Designing a minibinder against a SpoIIAA-like protein

How does a small protein grip a surface where oily and charged side chains lie side by side? This site on a SpoIIAA-like protein from Cytophagales mixes phenylalanines, valines and an alanine with lysines and acidic residues, spread over helices and loops. A binder has to cover the nonpolar parts while leaving nearby polar groups with a partner or access to water. All structures and binding outcomes here are computed, and none was measured.

Target sequence: MADVTVFKQPYCEIVERENGVLYAKWMGFLKPDEVRAGCAFMTDLIKEKSYKVHLSDHRDLKVLSKDVQDYLVLEWFPEVESIGMVKVAALVSPDVFAKATVEKVNNEAKVGFLSITTFGNEEDCLNWLLN

Starting binder, 65 residues: DEDDEDLEGLTPEQRRRRERRRPEYREARRLLGDPALMRKIERALDKMPEEAAEARLAENLAYLQ

Co-folded model of the target and the binder:
């Protein structure tokens, strides 16, 4: 089984990884509609294929606006938890604004059992997600 | 002044950089709505080369406005 790119936009690329990880890369300054589009697409995949672990690659991500932060904290993370997601690894952005706003979201997400953890490189993300 | 409370431990050059950026830092803090978050950002910018820190601040501030 090879990796399959299933969503490709200037702001987001989603890949079904051969190893069973649902991967998304977020790029640039995201508009709320762009986040909702990529996240809604992933929600449908999680429901359809029962993905349990997600890698969110933020290496090209810039600051998250307040509206995007609120959507993730209050709506999307609770939703994906409710349909079976158990681990999300965030691959850290080198941009200090992006890093800080993502850390805020991850700390404030309204989830009970879903584990959201940040790592500095992809290998650490994958090791945590798959073990 | 809340913006100035973390000046302890900075080199004279880092303090001058903070002073030059003070209007942008106040605006970013206002737009982010979280002073503690902004203090973490300021500390991270202090550790970067000046050109890189200026570019990051200008780009993100323009977006936040």
């Amino acid at each position: 089984m090879a990796d399959v790119t299933v969503f490709k936009q200037p702001y987001c690329e989603i890949v079904e990884r051969e190893n069973g990880v649902l991967y998304a890369k977020w790029m640039g300054f995201l508009k709320p509609d762009e986040v909702r589009a990529g996240c809604a697409f992933m929600t449908d995949l999680i429901k359809e294929k029962s993905y349990k672990v997600h890698l969110s690659d933020h290496r090209d991500l810039k600051v998250l606006s307040k509206d995007v932060q609120d959507y993730l904290v209050l709506e999307w993370f609770p939703e994906v938890e409710s349909i079976g997601m158990v681990k999300v690894a965030a691959l850290v952005s080198p941009d200090v604004f992006a890093k800080a706003t993502v850390e805020k979201v991850n700390n404030e997400a309204k989830v009970g059992f879903l584990s959201i953890t940040t790592f500095g490189n992809e290998e650490d993300c994958l090791n945590w997600l798959l073990n | 002044d809340e913006d100035d409370e973390d000046l302890e431990g900075l080199t004279p050059e880092q303090r001058r950089r903070r002073e030059r950026r003070r209007p942008e830092y106040r605006e970013a803090r206002r737009l982010l709505g979280d002073p503690a978050l902004m203090r973490k950002i300021e500390r991270a910018l202090d550790k970067m080369p000046e050109e890189a820190a200026e570019a990051r601040l200008a780009e993100n501030l323009a977006y936040l406005q």

At the start, Leu37, Ile41, Ala44 and Leu45 on the binder's second helix cover a patch formed by the target's Val96, Phe97 and Ala100. The binder's third helix reaches Phe97 and the target loops carrying Phe29, Lys62, Val63 and Asp95. Each step mutates the working design, meaning the best so far, and is compared with it.

A colleague asks whether N60W is predicted to weaken binding. Is it?

Result: Yes, predicted binding is weaker. Asn60, on the binder's third helix, hydrogen-bonds to the target's Asp95 and the backbone of Val63, while resting against Val63 and Phe97. With tryptophan, the binder cannot be placed reliably. The large ring probably cannot fit this spot or reproduce the amide's bonds. Asn60 stays.

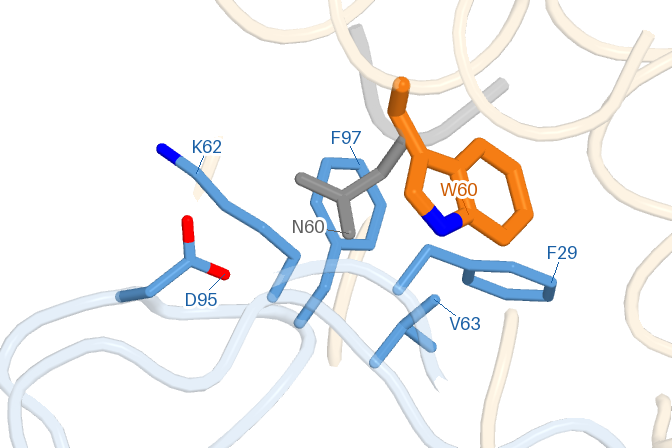
N60W near the target's Val63, Asp95 and Phe97, with the old side chain gray, the new one orange and target residues blue. In every panel, a dashed line is a polar contact in that particular model; the text counts only contacts that most of the models share.

Is L37V/Y63I predicted to give the better binder?

Result: No, it is predicted to be worse. The binder's Leu37 touches the target's Ala100, and its Tyr63, on the third helix, lies against the target's Phe29, Val63 and Ser65 and hydrogen-bonds to the backbone of Leu30. The variant has no dependable bound arrangement. Both replacements are smaller and branch near the backbone, which may cost reach and helix stability, but their effects cannot be separated. Neither is kept.

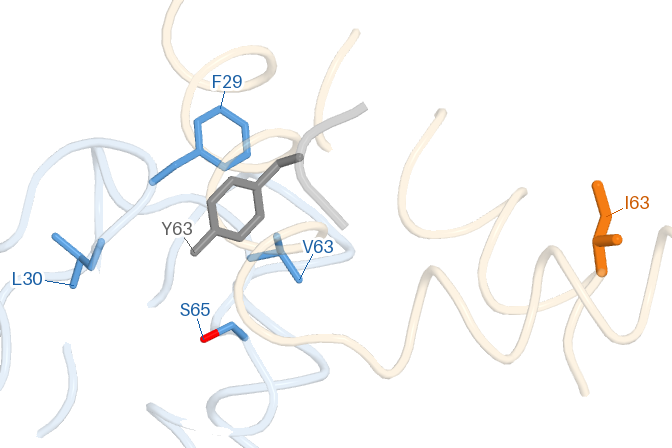
Y63I, overlaid on the earlier design's position, beside the target's Phe29, Leu30, Val63 and Ser65.

Is N60D worse at binding than the working design in the prediction?

Result: Yes, it is worse, and its placement is uncertain. Aspartate is nearly the shape of the binder's Asn60, but it lacks the amide's hydrogen-bond donor and would bring a negative charge next to the target's Asp95. Matching the size is apparently not enough, and asparagine remains.

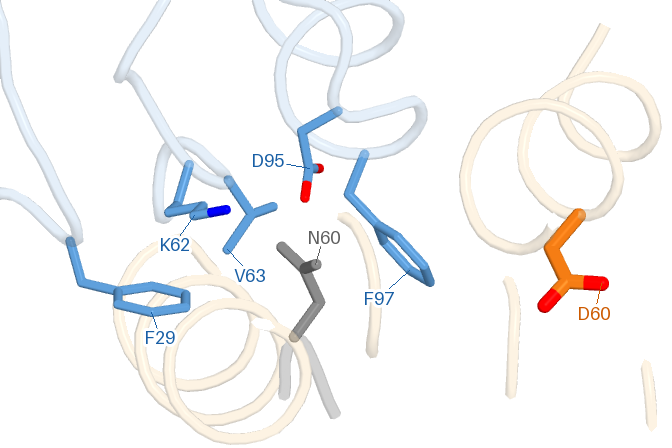
N60D, overlaid on the earlier design's position, near the target's Val63, Asp95 and Phe97.

What is the expected binding outcome of K47E?

Result: Probably improved binding. Position 47, on the binder's second helix, has no lasting contact with the target as either lysine or glutamate, so contacts do not explain the gain. The charge reversal may act within the binder. K47E joins the working design.

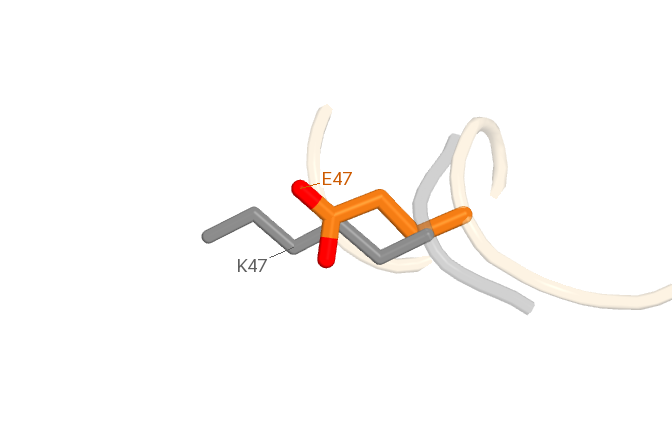
K47E, with no target residue close enough to be drawn.

Would you expect D34E/N60L to bind more poorly than the working design?

Result: Yes, the prediction is far poorer, with no trustworthy complex. Asp34, in a binder loop, forms a salt bridge with the target's Lys104 and sits near the like-charged Glu108. Glutamate keeps that charge but extends it, while leucine at binder position 60 cannot make asparagine's side-chain hydrogen bonds. The earlier substitutions make position 60 a suspect, though either mutation could contribute. Both are dropped.

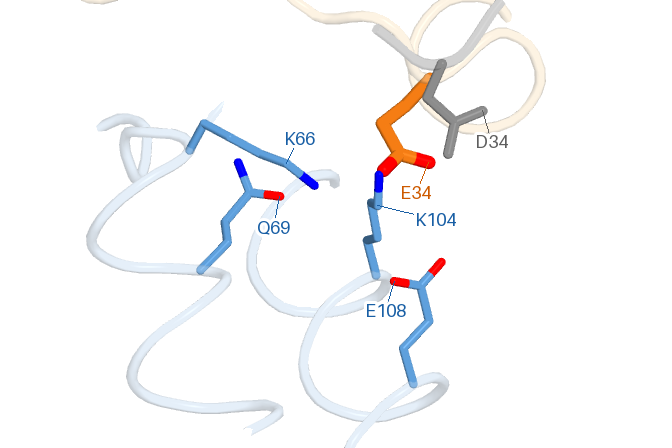
D34E, overlaid on the earlier design's position, near the target's Lys104 and Glu108.

Is the L37T/L57Q variant predicted to be the better binder here?

Result: No, it is predicted to be much worse. In the working design, the binder's Leu37 lies along the target's Ala100, Thr101 and Lys104, and Leu57, on the third helix, meets the target's Phe97. The variant finds no convincing fit. Making both leucines polar plausibly spoils their cover of nonpolar surface, though neither change is tested alone. The leucines stay.

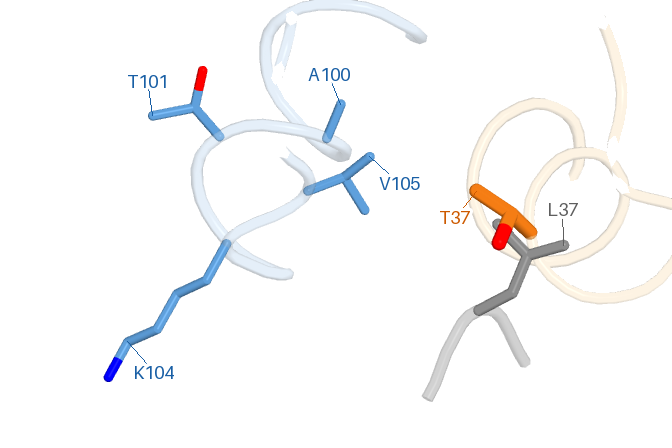
L37T beside the target's Ala100, Thr101, Lys104 and Val105.

Does Y63F come out worse than the working design in modelled binding?

Result: No, it comes out far better. The binder's Phe63 keeps the ring against the target's Phe29 and Val63, while giving up tyrosine's contact with Ser65 and its hydrogen bond to the Leu30 backbone. That bond may not have repaid the cost of taking the hydroxyl out of water, or it may have held the ring in a less favorable position. Y63F is carried forward.

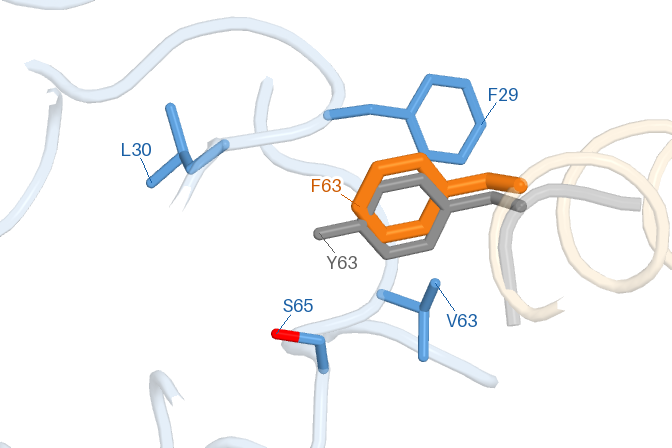
Y63F beside the target's Phe29, Leu30, Val63 and Ser65.

What binding outcome is expected from L57W/F63M?

Result: Probably greatly diminished binding, and the bound geometry is unresolved. Tryptophan puts much more bulk where the binder's Leu57 meets the target's Phe97. Methionine replaces the flat ring against the target's Phe29 and Val63 with a flexible chain. Crowding, loss of the ring or both could be responsible, even though everything stays hydrophobic. The pair is set aside.

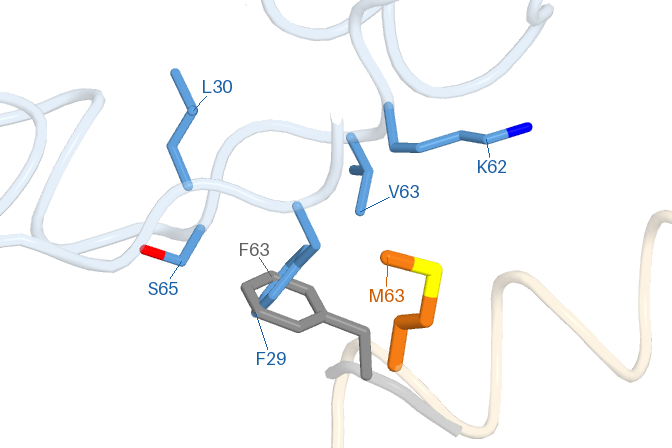
F63M near the target's Phe29, Lys62 and Val63.

A colleague wonders whether R56M lowers predicted binding. Does it?

Result: Yes, by a large margin. Arg56, on the binder's third helix, touches the target's Asp95 and Phe97 and forms a salt bridge with Asp95, although it also lies near the positive Lys62. Methionine cannot make that bridge, but the variant has no reliable placement, so the cause of the drop is uncertain. The working design is unchanged.

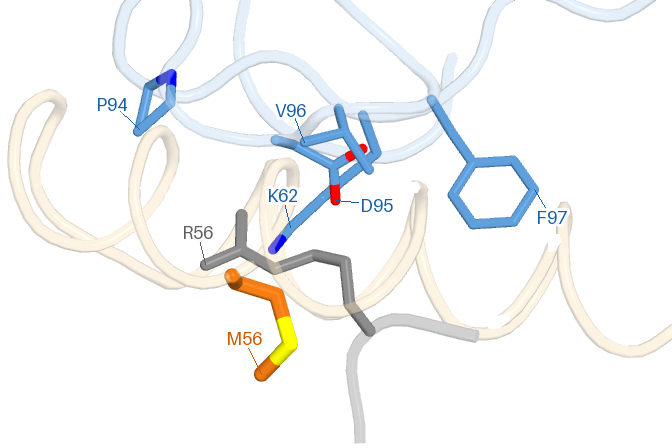
R56M, overlaid on the earlier design's position, near the target's Lys62, Asp95, Val96 and Phe97.

Is E59Q predicted to bind better?

Result: No, it is predicted to bind far worse. Glu59, on the binder's third helix, rests on the target's Phe29 and forms a salt bridge with Lys62, close to the like-charged Asp95. Glutamine keeps the shape and removes the charge, and no well-defined complex emerges. The lost bridge may matter in this design, but that does not establish a need for charge here. Glu59 is retained.

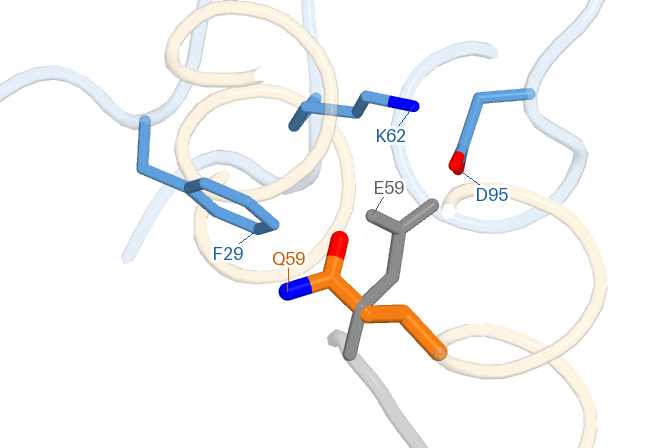
E59Q, overlaid on the earlier design's position, near the target's Phe29, Lys62 and Asp95.

Is E24K/R56M a worse binder than the working design, as computed?

Result: No, it is a far better one. The binder's Met56 lies against the target's Asp95, Val96 and Phe97, trading arginine's salt bridge for wider nonpolar contact and removing a positive charge near Lys62. Position 24, on the binder's first helix, has no steady contact with the target before or after.

Since R56M alone fares so badly in the same design, its effect evidently depends on E24K, for reasons the contacts do not reveal. E24K is not tested alone, so the gain belongs to the pair, and both enter the working design.

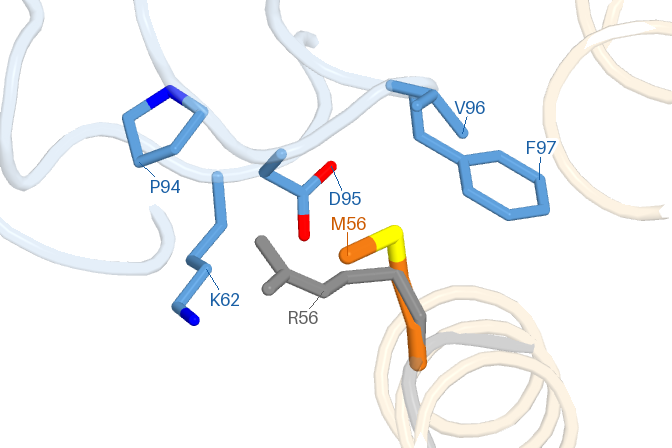
R56M beside the target's Lys62, Asp95, Val96 and Phe97.

What is the expected effect of A36E on binding?

Result: Probably about none. Neither alanine nor glutamate at this position on the binder's second helix engages the target steadily, so the added charge is presumably left in water. The working design keeps Ala36.

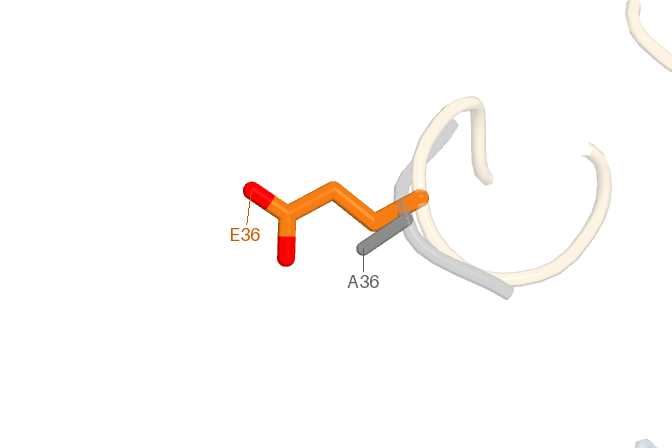
A36E, with no target residue close enough to be drawn.

Would L45A/M48P be expected to bind more poorly?

Result: Yes, much more poorly, with no credible docking. The binder's Leu45 covers the target's Val96 and Phe97, and Met48, in the following loop, only grazes Val96. Alanine would withdraw much of that cover, and proline could reshape the loop. The loss cannot be assigned to either one, and neither is adopted.

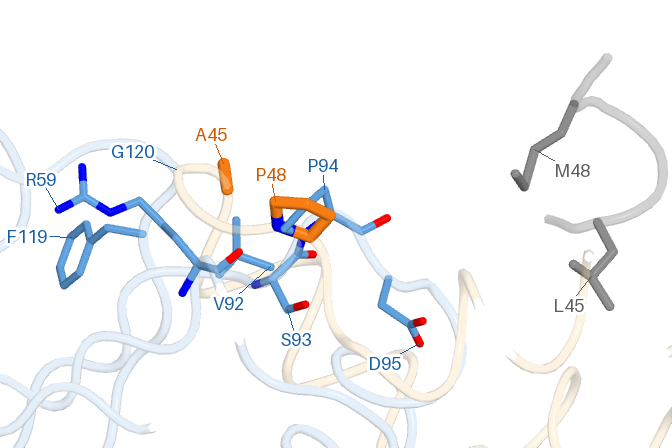
L45A/M48P, overlaid on the earlier design's position, near the target's Val92, Ser93, Pro94, Asp95 and Phe119.

Is the D4E variant predicted to be the better binder?

Result: No, it is predicted to be comparable. This loop position near the binder's N-terminus has no persistent target contact with either residue, and the mutation merely lengthens an acidic side chain. Asp4 stays.

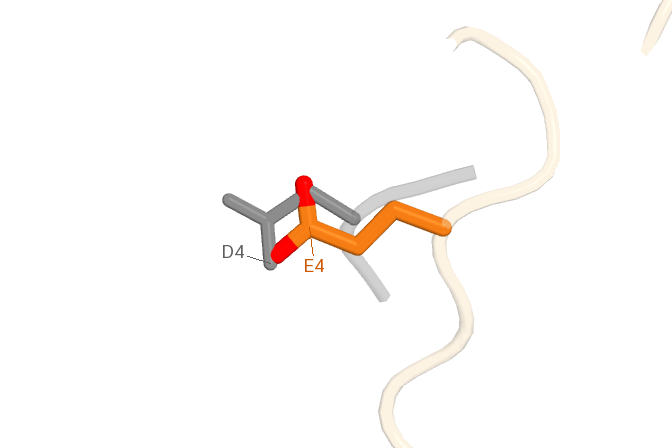
D4E, with no target residue close enough to be drawn.

Is E42M worse at binding in the prediction?

Result: No, it is better. Neither glutamate nor methionine at position 42, on the binder's second helix, holds a contact with the target. Methionine might steady the helix that presents the neighboring Ile41 and Leu45, but the contacts offer no explanation. E42M is added to the working design.

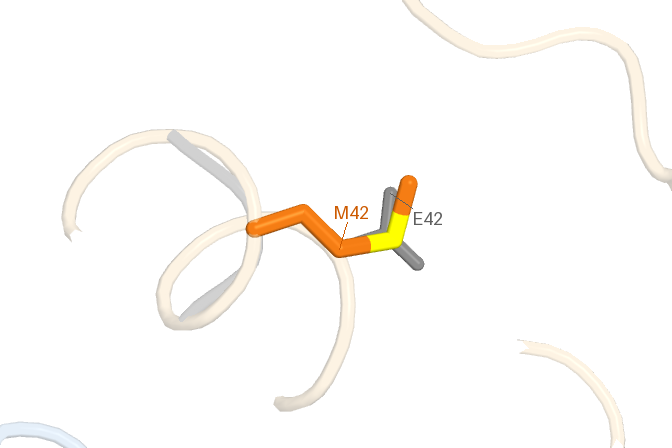
E42M, with no target residue close enough to be drawn.

What is the expected binding outcome of L37F?

Result: Probably sharply diminished binding. The binder's Leu37 fits against the target's Ala100, Thr101 and Lys104, whereas the phenylalanine variant cannot be positioned with confidence. A broad, rigid ring may be too much for this spot on the target helix. Leucine is kept.

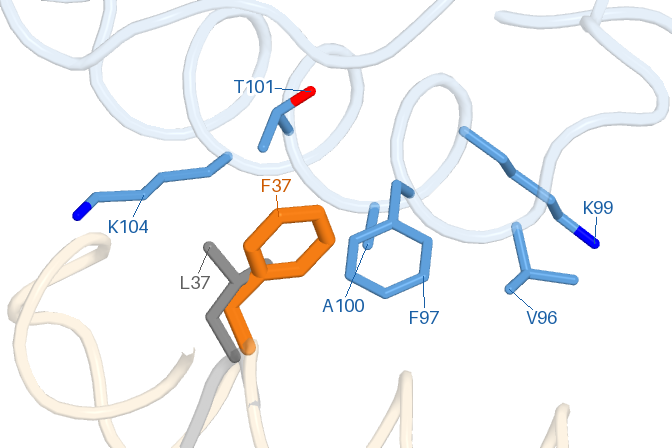
L37F, overlaid on the earlier design's position, near the target's Ala100, Thr101 and Lys104.

A colleague asks whether E59M weakens predicted binding. What is your view?

Result: No, predicted binding is comparable. The binder's Met59 leans on the target's Lys62, giving up the salt bridge and the Phe29 contact but also removing a negative charge near Asp95. Nearby, the binder's Phe63 gains the target's Lys62 and loses Val63, and its Asn60 loses the target's Phe29.

These shifts may roughly cancel, so the bridge seems dispensable in this design. E59Q was made in an earlier working design, and the contrast could reflect either the side chain or that background. Glu59 remains.

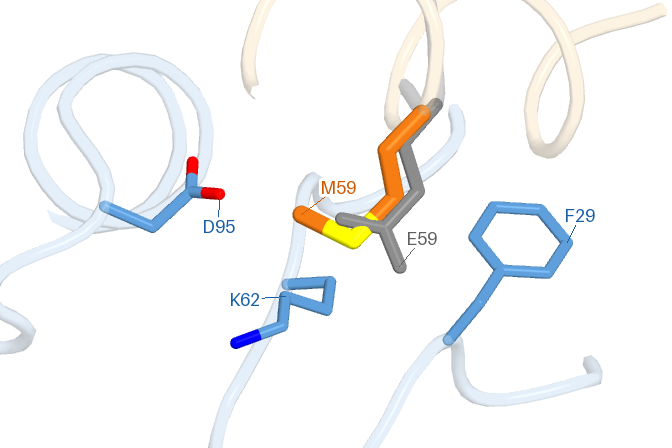
E59M beside the target's Phe29, Lys62 and Asp95.

Is F63R predicted to give the better binder?

Result: No, it is predicted to be worse. The binder's Arg63 still touches the target's Phe29 but loses Val63. A flexible, charged side chain probably covers this nonpolar pair less well than a ring does, and Phe63 stays.

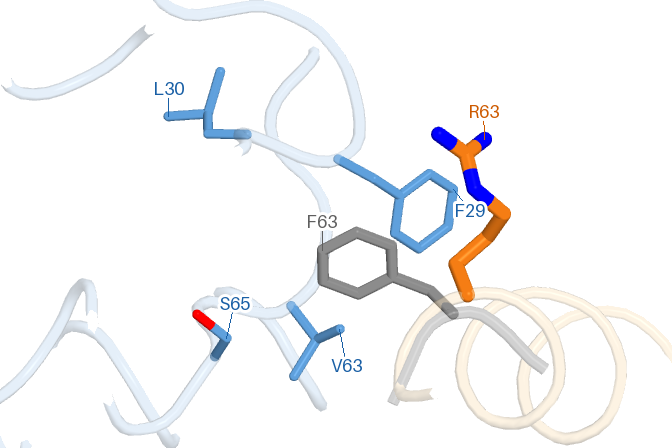
F63R beside the target's Phe29, Leu30, Val63 and Ser65.

The best design overall carries E24K/E42M/K47E/R56M/Y63F. It is predicted to bind far better than the starting binder, and its interface is modelled with confidence.

Final sequence: DEDDEDLEGLTPEQRRRRERRRPKYREARRLLGDPALMRKIMRALDEMPEEAAEAMLAENLAFLQ

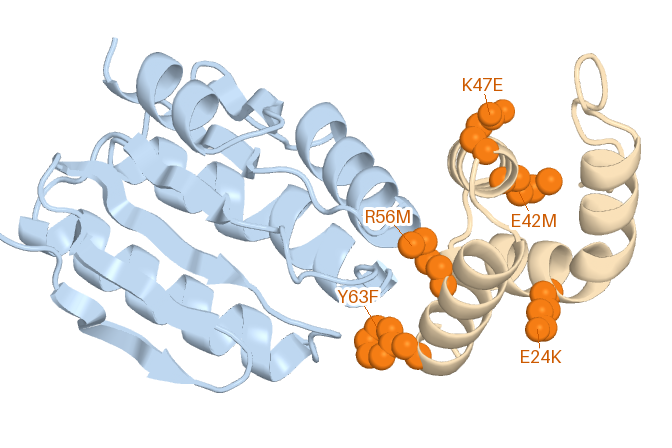
The whole final complex, with the target pale blue, the binder pale orange and the side chains that differ from the start as orange spheres.

What, then, does this target want from a binder? The predictions favor aliphatic cover over its Val96, Phe97 and Ala100, supplied by the binder's Leu37, Ile41, Ala44, Leu45 and Leu57, and by Met56 when Lys24 accompanies it. They favor asparagine at binder position 60, bonded to the target's Asp95 and Val63 backbone, and a plain aromatic ring at binder position 63 against the target's Phe29 and Val63, with the binder's Leu64 alongside.

Around this core, the binder's Asp34, Lys40 and Glu59 pair with the target's Lys104, Glu103 and Lys62 respectively, although methionine does about as well at 59. The binder's Met42 and Glu47 are also favored without steady target contact, so positions outside the interface deserve attention.

The predictions argue against bulk or a negative charge at binder position 60, phenylalanine at 37, tyrosine or arginine at 63, and Met56 without Lys24. Glutamine at 59 fares badly in the one setting tried. Shrinking, enlarging or adding polarity to the contacting leucines is also disfavored, though most of that evidence comes from paired mutations.